Substitutions in an antibody Fv against a nucleotidyltransferase domain

The target was the polymerase beta nucleotidyltransferase domain-containing protein from Candidatus Roizmanbacteria.

Target sequence: MIKTSISSVDMSCITNILGKYLDEKRHNAFIFGSVARKNMGRSSDIDIGIEGEALSPQTYFAIKNDFEESNLPYTIDVVQFSRVDERFKKIAKKDIIPLPVSQ

Starting Fv, numbered sequentially along each chain: VH: QVQLVESGGGVVQPGRSLRLSCAASGFPLNKRRTHWVRQAPGKGLEWVAVIKRISGAASYIESVKGRFTISRDNSKNTLYLQMNSLRVEDTAVYYCALEAPDDPNSFDNWGQGTLVTVSS VL: DVVMTQSPLSLAVTLGQPASISCRSTQSLLGSYGRSNLNWFQQRPGQSPRRLIYKISNRASGVPDRFSGSESGTDFTLKISRVEAEDVGLYYCMQRTRSSYTFGQGTKVEIK

Modelled complex:
């Protein structure tokens, strides 16, 4: 279970960045639990999953660069769920925090 | 091996300018945020400035805004601090410090420091 | 801005005995969680600072396991389980608040 105390200011920063590139009609975004990312060998503070239409490499890297250039006090990883196996998806989606991506 | 070497410190009168350099080796400076941190003689550490990795955007402690400019020359792998309108209270050892790769809230490497003395 | 207050400012410890340094944040601000962004640095006499602890309790590479960090609310503690001669120096906590960084005043550790 994800229990996180991300401030409303930081949450808004996250959703604003995602909203620049994602469309809620075409994408679903969420924070997912550390258990799934442990299997990937990563040590990010926050893991963001994106489902729906595949992102171009340019868009994917633009999202990652915007998180890097933000004032967020977290390491953030972005995972395209179209590119991960079904076992990973099953584990990751057991415990998520939805991220609204409306403009 | 990551190394950071500061230079350009010295003794100057109030109102004058200095430019500090921090030469980096063992990694490209544009891969991590880099910072200036200072320590007045006999005093504690004080964060001064940061430059962002991609955009080169900067943030400063309030007391130096408008007077100090942090910048980076990627071709020389060197961080700079241009210090204008120096005041006696700017007297300190100035360190460059490197954002840790495992925590954006921490510093994993520091230079040896360069002393700036502002006195009449 | 957030103020980080260290206690004690000076600490004299018998060699081989434990030492404890406290750091307190003036308030728990949004974006300043205390649990994920609190750092400890060591500055030995005549040397540059080095990282000891990050994210409250994670030891930096090469830091002995006699160093540990913990939190309780807005209070943070650095412990040295068994002080050695090389542990003499200044210790600083540091916290990031979005685009700014704040150190405590420092604690001087000496062997008595």
């Amino acid at each position: 279970m994800i229990k996180t105390s991300i401030s409303s200011v930081d949450m808004s920063c996250i959703t604003n960045i995602l909203g620049k590139y994602l469309d809620e009609k075409r994408h679903n975004a969420f924070i997912f639990g550390s258990v799934a990312r442990k299997n990937m060998g990563r040590s990010s503070d926050i893991d963001i999953g994106i489902e729906g239409e595949a992102l171009s490499p340019q868009t994917y890297f633009a999202i990652k660069n915007d998180f890097e250039e933000s004032n967020l006090p977290y390491t953030i990883d972005v995972v395209q769920f179209s590119r991960v196996d079904e076992r990973f998806k099953k584990i990751a989606k057991k415990d998520i925090i939805p991220l609204p991506v409306s403009q | 091996q990551v190394q950071l070497v500061e230079s350009g410190g010295g003794v100057v009168q109030p109102g004058r300018s200095l430019r500090l350099s921090c030469a980096a080796s063992g990694f490209p400076l544009n891969k991590r945020r880099t910072h200036w941190v200072r320590q007045a003689p006999g005093k504690g550490l004080e964060w001064v400035a940061v430059i962002k990795r991609i955009s080169g955007a900067a943030s400063y402690i309030e007391s130096v805004k408008g007077r100090f400019t942090i910048s980076r020359d990627n071709s020389k792998n060197t961080l700079y601090l241009q210090m204008n309108s120096l005041r006696v209270e700017d007297t300190a050892v100035y360190y460059c410090a490197l954002e840790a790769p495992d925590d954006p809230n921490s510093f994993d490497n520091w230079g040896q420091g360069t002393l700036v003395t502002v006195s009449s | 801005d957030v103020v980080m207050t260290q206690s004690p400012l000076s600490l004299a410890v018998t060699l081989g005995q434990p030492a404890s340094i406290s750091c307190r944040s003036t308030q728990s601000l949004l974006g300043s969680y205390g649990r994920s962004n609190l750092n400890w640095f060591q500055q030995r006499p005549g040397q540059s600072p080095r990282r000891l602890i990050y994210k409250i309790s994670n030891r930096a590479s090469g830091v002995p396991d006699r160093f540990s960090g913990s939190e309780s609310g807005t209070d943070f503690t650095l412990k040295i389980s068994r002080v050695e001669a090389e542990d003499v120096g200044l210790y600083y906590c540091m916290q990031r608040t979005r685009s700014s960084y704040t150190f405590g005043q420092g604690t001087k550790v000496e062997i008595k």

All structures and binding effects described here were computed, not measured.

1. The first variant combined heavy-chain Ile54Ser in CDR-H2 with Pro101Glu and Asp108Glu in CDR-H3. Ile54 had rested against target Asn65 and Glu69, while the other two had no stable contact. The variant was inferior by the score, and the starting design remained the baseline. No reliable binding mode emerged; lost packing or added negative charge near an acidic target helix may have contributed.

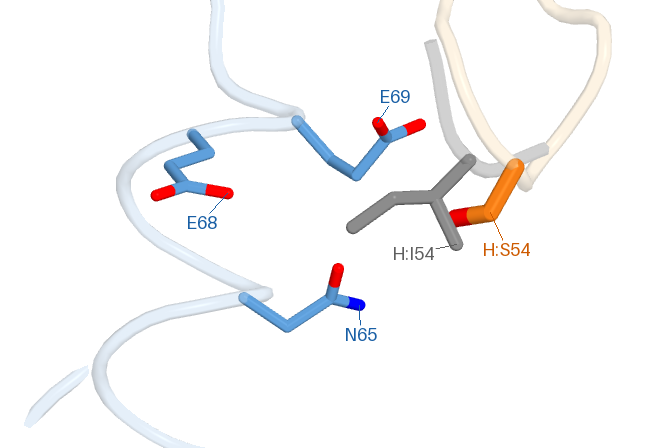
Heavy-chain Ile54Ser near target Asn65, Glu68 and Glu69, with the old side chain gray, the new one orange and target residues blue. The close-ups each come from a single predicted structure, whose polar contacts are dashed; the text goes by what most predictions agree on, which may be fewer bonds.

2. Heavy-chain Pro104Trp in CDR-H3 was paired with light-chain Asn58Tyr in CDR-L2. The proline had touched target Thr75, and the asparagine had no lasting partner. The pair was predicted to be advantageous and entered the baseline. In a shifted pose, the tryptophan lay against target Phe67, Glu68, Thr75 and Ile76, and its backbone hydrogen-bonded to Thr75. The tyrosine made no steady contact, so the broad indole ring was the likelier contributor, although neither substitution was tested alone.

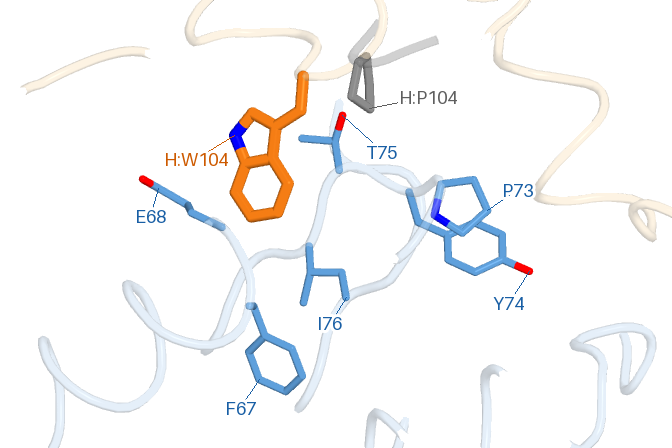
Heavy-chain Pro104Trp with target Phe67, Glu68, Thr75 and Ile76.

3. Light-chain Arg98Lys and Ser99Thr altered CDR-L3, where the arginine had formed a salt bridge with target Asp10 and the serine had grazed target Asn71. By the score, this variant was far inferior to the baseline. It could not be placed on the target with confidence. Lysine keeps the charge but lacks arginine's forked hydrogen-bonding group, and threonine adds a branch beside the backbone; either might have mattered.

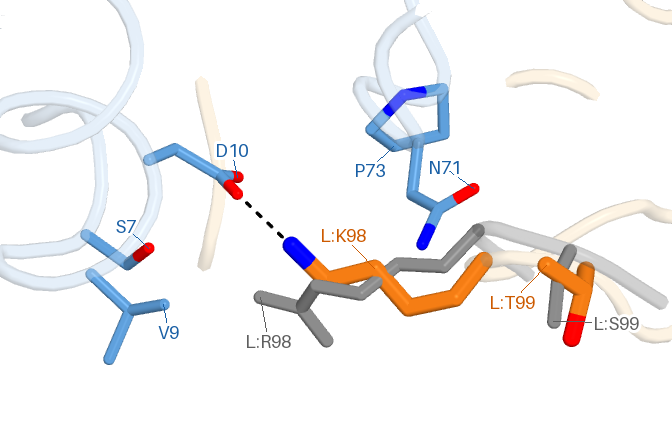
Light-chain Arg98Lys and Ser99Thr near target Val9, Asp10 and Asn71.

4. Light-chain Ser99Phe alone replaced the serine that had brushed target Asn71. It was predicted to be damaging and was dropped. Both the new ring and light-chain Arg98 packed against target Asn71, so the contacts did not explain the loss. A hydrophobic ring may have been a poor match for that polar amide.

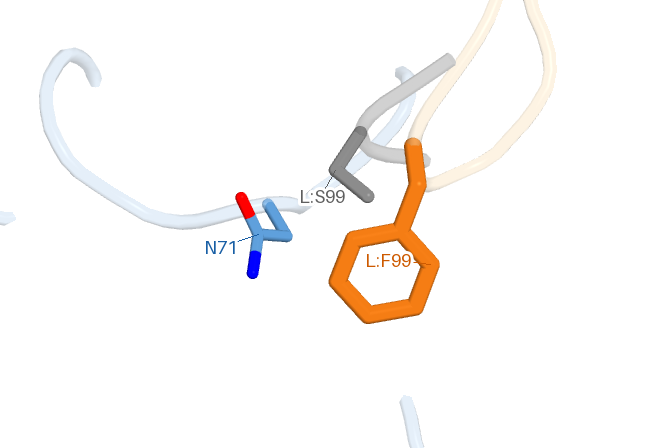
Light-chain Ser99Phe beside target Asn71.

5. Heavy-chain Arg53Asn, Asp102Tyr and Trp104Leu came together. Arg53, in CDR-H2, had made a salt bridge to target Glu68 and hydrogen bonds to target Asn65 and Glu69. In CDR-H3, Asp102 had skimmed target Ser43 and Thr75, and Trp104 had covered the patch around target Phe67. The combination was predicted to be severely damaging and was discarded. No dependable complex was modelled, plausibly because a charge pair and a large packing surface disappeared at once.

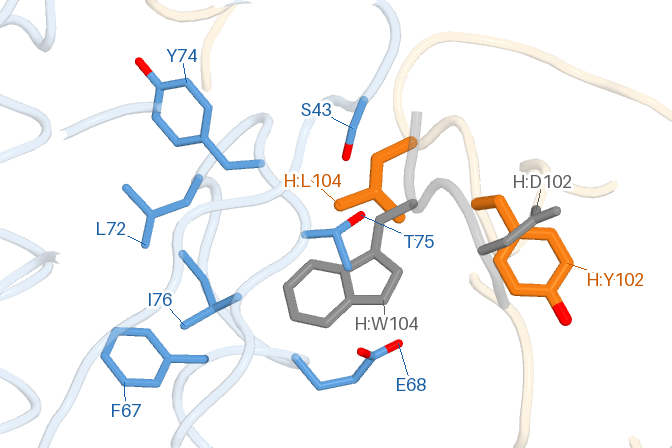
Heavy-chain Trp104Leu and Asp102Tyr with target Ser43, Phe67, Glu68, Thr75 and Ile76.

6. Heavy-chain Arg33His in CDR-H1 and Ala57Glu in CDR-H2 accompanied light-chain Tyr33His in CDR-L1. The arginine had hydrogen-bonded to the backbone of target Glu68, the alanine had no stable contact, and the tyrosine had leaned on target Ile6 and Tyr74. Superior by the score, this variant became the baseline. The pose moved, and light-chain His33 now packed against target Ser34 and Asp45 while hydrogen-bonding to Asp47 and the Ser44 backbone. Heavy-chain His33 kept the bond to target Glu68 and added packing there, whereas heavy-chain Glu57 found no partner. Compact, polar histidines may have suited these acidic sites, but individual contributions could not be separated.

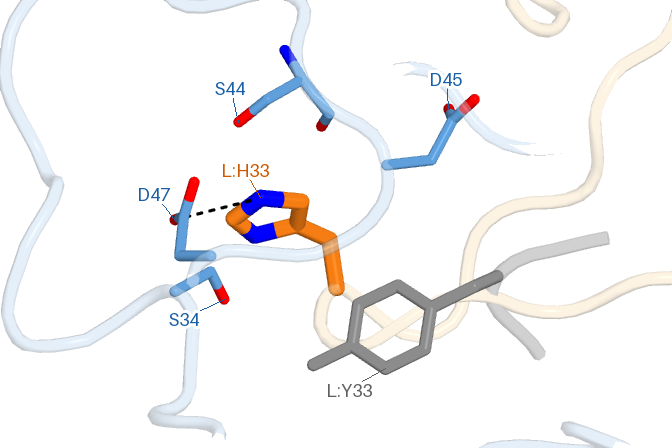
Light-chain Tyr33His with target Ser34, Ser44, Asp45 and Asp47, the earlier binder superimposed on this variant's pose.

7. The next variant carried heavy-chain Ile54Thr and Asp103Ser with light-chain Leu30Val. The isoleucine had contacted target Asn65 and Glu69, and the CDR-H3 aspartate had hydrogen-bonded to target Thr75 while lying near the like-charged Asp45. The CDR-L1 leucine had packed against target Thr4 and bonded through its backbone to Thr4 and Ser5. The result was far inferior by the score, leaving the baseline unchanged. The threonine held target Glu69 but lost Asn65, the serine scarcely reached target Thr75, and the valine retained only backbone bonds to target Thr4. Losses across three loops probably outweighed any relief of charge repulsion.

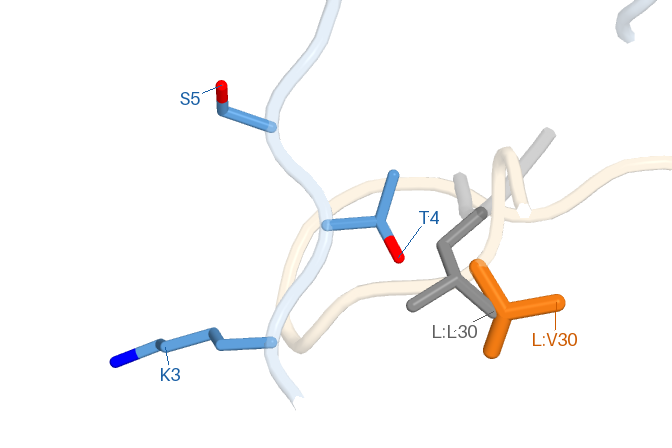
Light-chain Leu30Val beside target Lys3, Thr4 and Ser5.

8. Heavy-chain Arg53Gly and light-chain Arg98Pro replaced the arginines paired with target Glu68 and Asp10, respectively. The light-chain arginine had also rested on target Val9 and Asn71. Predicted to be highly damaging, the substitutions were not kept. The model gave no trustworthy pose. Neither new residue could form a salt bridge, and glycine's flexibility or proline's rigidity might also have reshaped the loops.

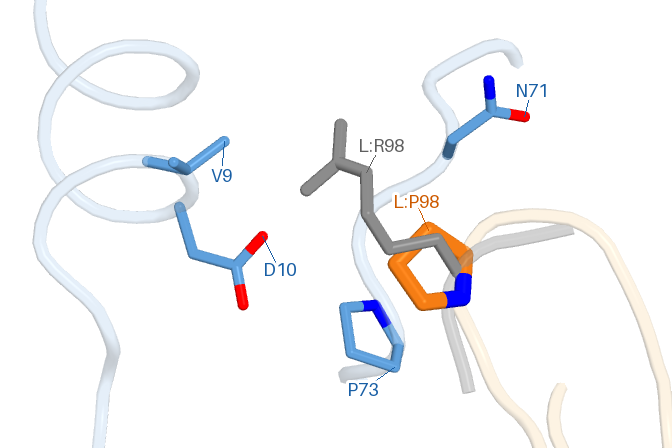
Light-chain Arg98Pro with target Val9, Asp10, Asn71 and Pro73, the variant superimposed on the earlier design's pose.

9. Light-chain Ser32Gln lengthened a CDR-L1 residue that had hydrogen-bonded to the backbones of target Phe32, Asp45 and Asp47. It was predicted to be tolerated, with essentially no change, and the baseline kept serine. Glutamine preserved those bonds and added contacts, including packing against target Ile31 and Ile46, while light-chain Ser28 lost a backbone bond to target Ser5. The cost of ordering a longer side chain may have offset the gains.

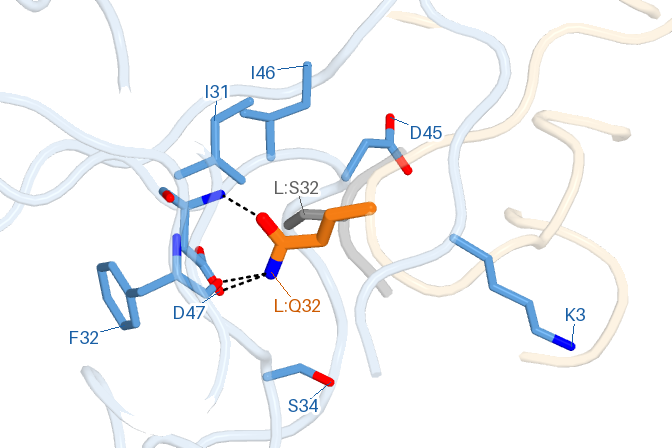
Light-chain Ser32Gln among target Ile31, Phe32, Asp45, Ile46 and Asp47.

10. Light-chain Ser100Thr changed a CDR-L3 residue with no persistent target contact. The variant was about level with the baseline by the score and was not adopted. Threonine did not engage the target either, so its extra methyl group presumably mattered little.

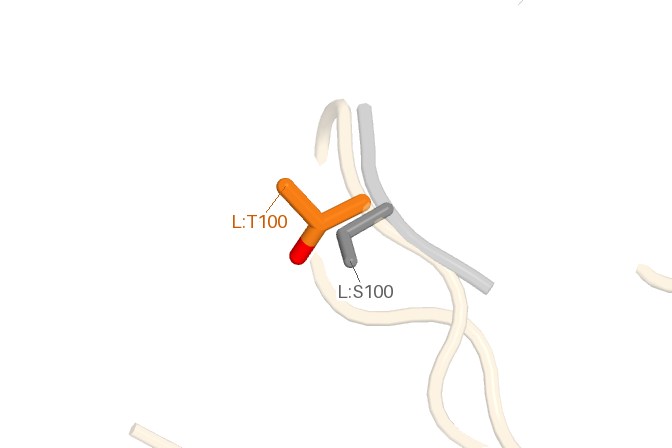
Light-chain Ser100Thr, with no target residue near enough to draw.

11. Heavy-chain Lys52Tyr in CDR-H2 was combined with light-chain Gly31Glu in CDR-L1. The lysine had lain against target Glu69 and bonded to the Ser70 backbone, and the glycine's backbone had bonded to target Thr4. This pair was predicted to be strongly damaging and was set aside. No convincing docking arrangement resulted. Both substitutions made the binder more negative toward an acidic site, and either might have caused crowding.

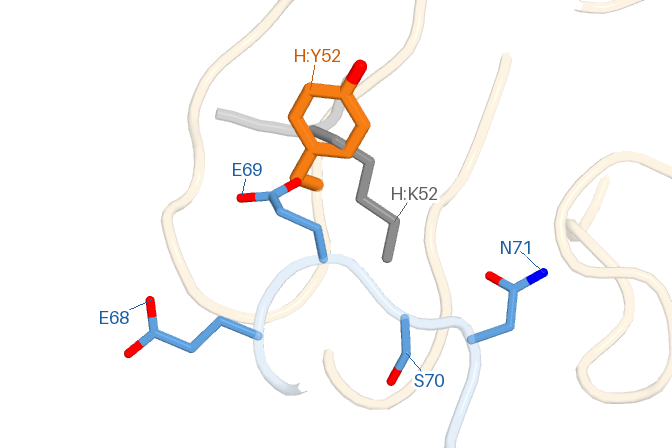
Heavy-chain Lys52Tyr near target Glu68, Glu69, Ser70 and Asn71.

12. Heavy-chain Ile54Ser joined two reversions, heavy-chain Trp104Pro and light-chain His33Tyr. The isoleucine had touched target Asn65 and Glu69, the tryptophan the target's Phe67 patch, and the histidine target Ser34, Ser44, Asp45 and Asp47. The variant proved inferior by the score, and the baseline stood. The serine lost target Asn65, and the proline reached only target Pro73, Tyr74 and Thr75. The tyrosine occupied much the same site as histidine, suggesting that the heavy-chain changes mattered more.

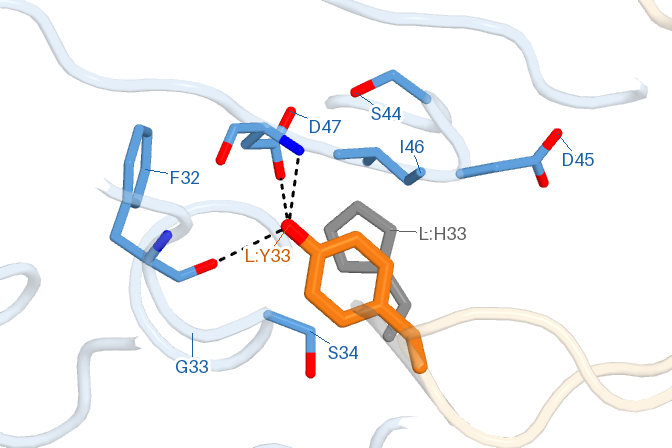
Light-chain His33Tyr with target Gly33, Ser34, Asp45 and Asp47.

13. Heavy-chain Glu99Asn replaced a CDR-H3 residue that had no steady target contact in the baseline. This single substitution was predicted to be advantageous and was carried forward. Asparagine made no stable contact either, but heavy-chain Lys52 regained a hydrogen bond to target Asn71, light-chain Leu29 packed against target Tyr74, and light-chain Arg96 bonded to the target's Ser70 backbone. Some other contacts lapsed. The glutamate had sat near target Glu68 in the starting design, so reduced long-range repulsion was a plausible explanation.

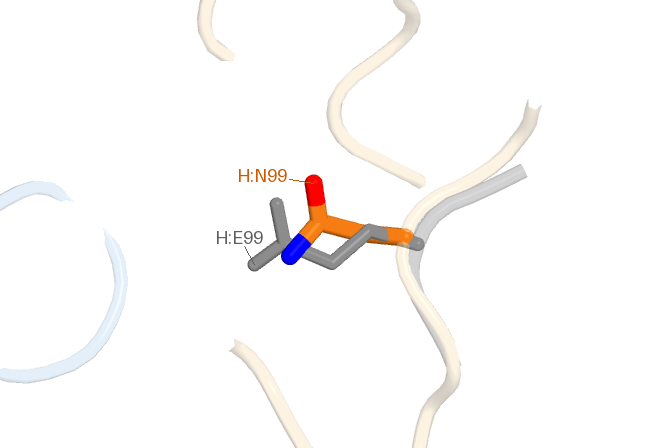
Heavy-chain Glu99Asn, with no target residue within drawing distance.

14. Light-chain Tyr58Glu exchanged the CDR-L2 tyrosine, which by now rested against target Arg42. The variant was inferior to the baseline by the score and was not retained. Despite its complementary charge, glutamate made no lasting contact, and light-chain Ser28 lost its bonds to target Ser5. An aromatic face apparently served this arginine better than a carboxylate did.

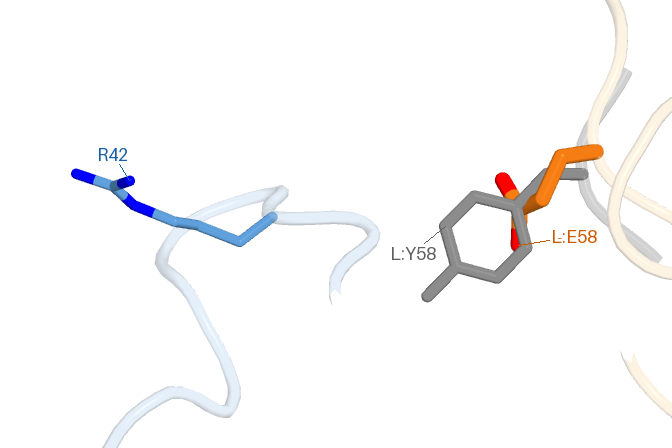
Light-chain Tyr58Glu beside target Arg42.

15. Heavy-chain Ile54Ser and Trp104Pro were tried with light-chain His33 left in place. The isoleucine had covered target Asn65 and Glu69, and the tryptophan target Phe67, Glu68, Thr75 and Ile76. Together they were predicted to be damaging, so the baseline held. The serine kept only target Glu69, the proline just brushed target Thr75, and heavy-chain Asn105 let go of target Pro73. Reduced packing was the likely cause, though its division between the two positions remained unknown.

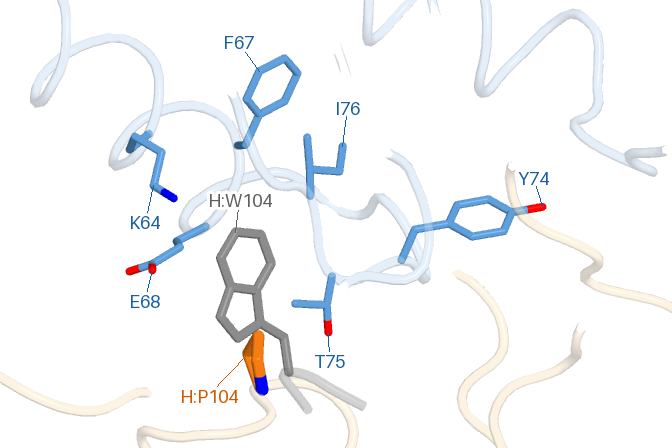
Heavy-chain Trp104Pro with target Phe67, Glu68, Thr75 and Ile76.

The best design was variant 13, far superior to the start by the score and with a confidently predicted interface. It carried heavy-chain Arg33His, Ala57Glu, Glu99Asn and Pro104Trp, and light-chain Tyr33His and Asn58Tyr.

Final sequence: VH: QVQLVESGGGVVQPGRSLRLSCAASGFPLNKRHTHWVRQAPGKGLEWVAVIKRISGEASYIESVKGRFTISRDNSKNTLYLQMNSLRVEDTAVYYCALNAPDDWNSFDNWGQGTLVTVSS VL: DVVMTQSPLSLAVTLGQPASISCRSTQSLLGSHGRSNLNWFQQRPGQSPRRLIYKISYRASGVPDRFSGSESGTDFTLKISRVEAEDVGLYYCMQRTRSSYTFGQGTKVEIK

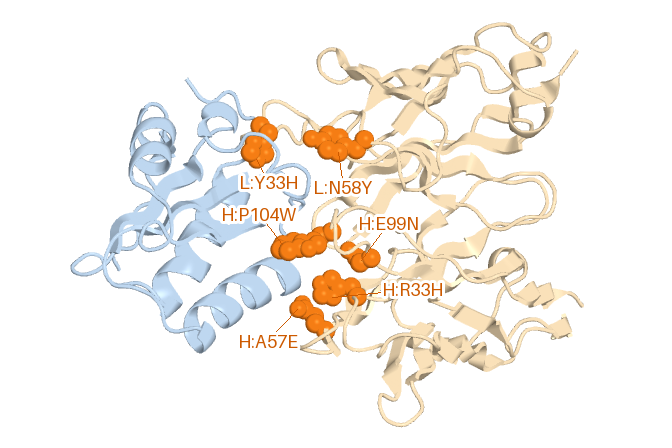
The whole final complex, with the target pale blue, the binder pale orange and side chains differing from the start as orange spheres.

In the heavy chain, the predictions favored a large aromatic at 104 against target Phe67, Thr75 and Ile76. They also favored His33, positively charged Lys52 and Arg53, and hydrophobic Ile54 around the target's Glu68 and Glu69. In the light chain, they favored Arg98 opposite target Asp10, Leu30 and Gly31 along the target's N-terminal segment, and hydrogen-bonding side chains at 32 (serine or glutamine) and 33 near target Asp45 and Asp47. Most of these preferences came from combined substitutions and were therefore tentative. The cleanest evidence supported neutral asparagine over glutamate at heavy-chain 99, tyrosine over glutamate at light-chain 58, and small serine over phenylalanine at light-chain 99. Overall, the predictions argued against shrinking the packing residues, replacing the salt-bridging arginines, or assuming that extra contacts alone would improve a design.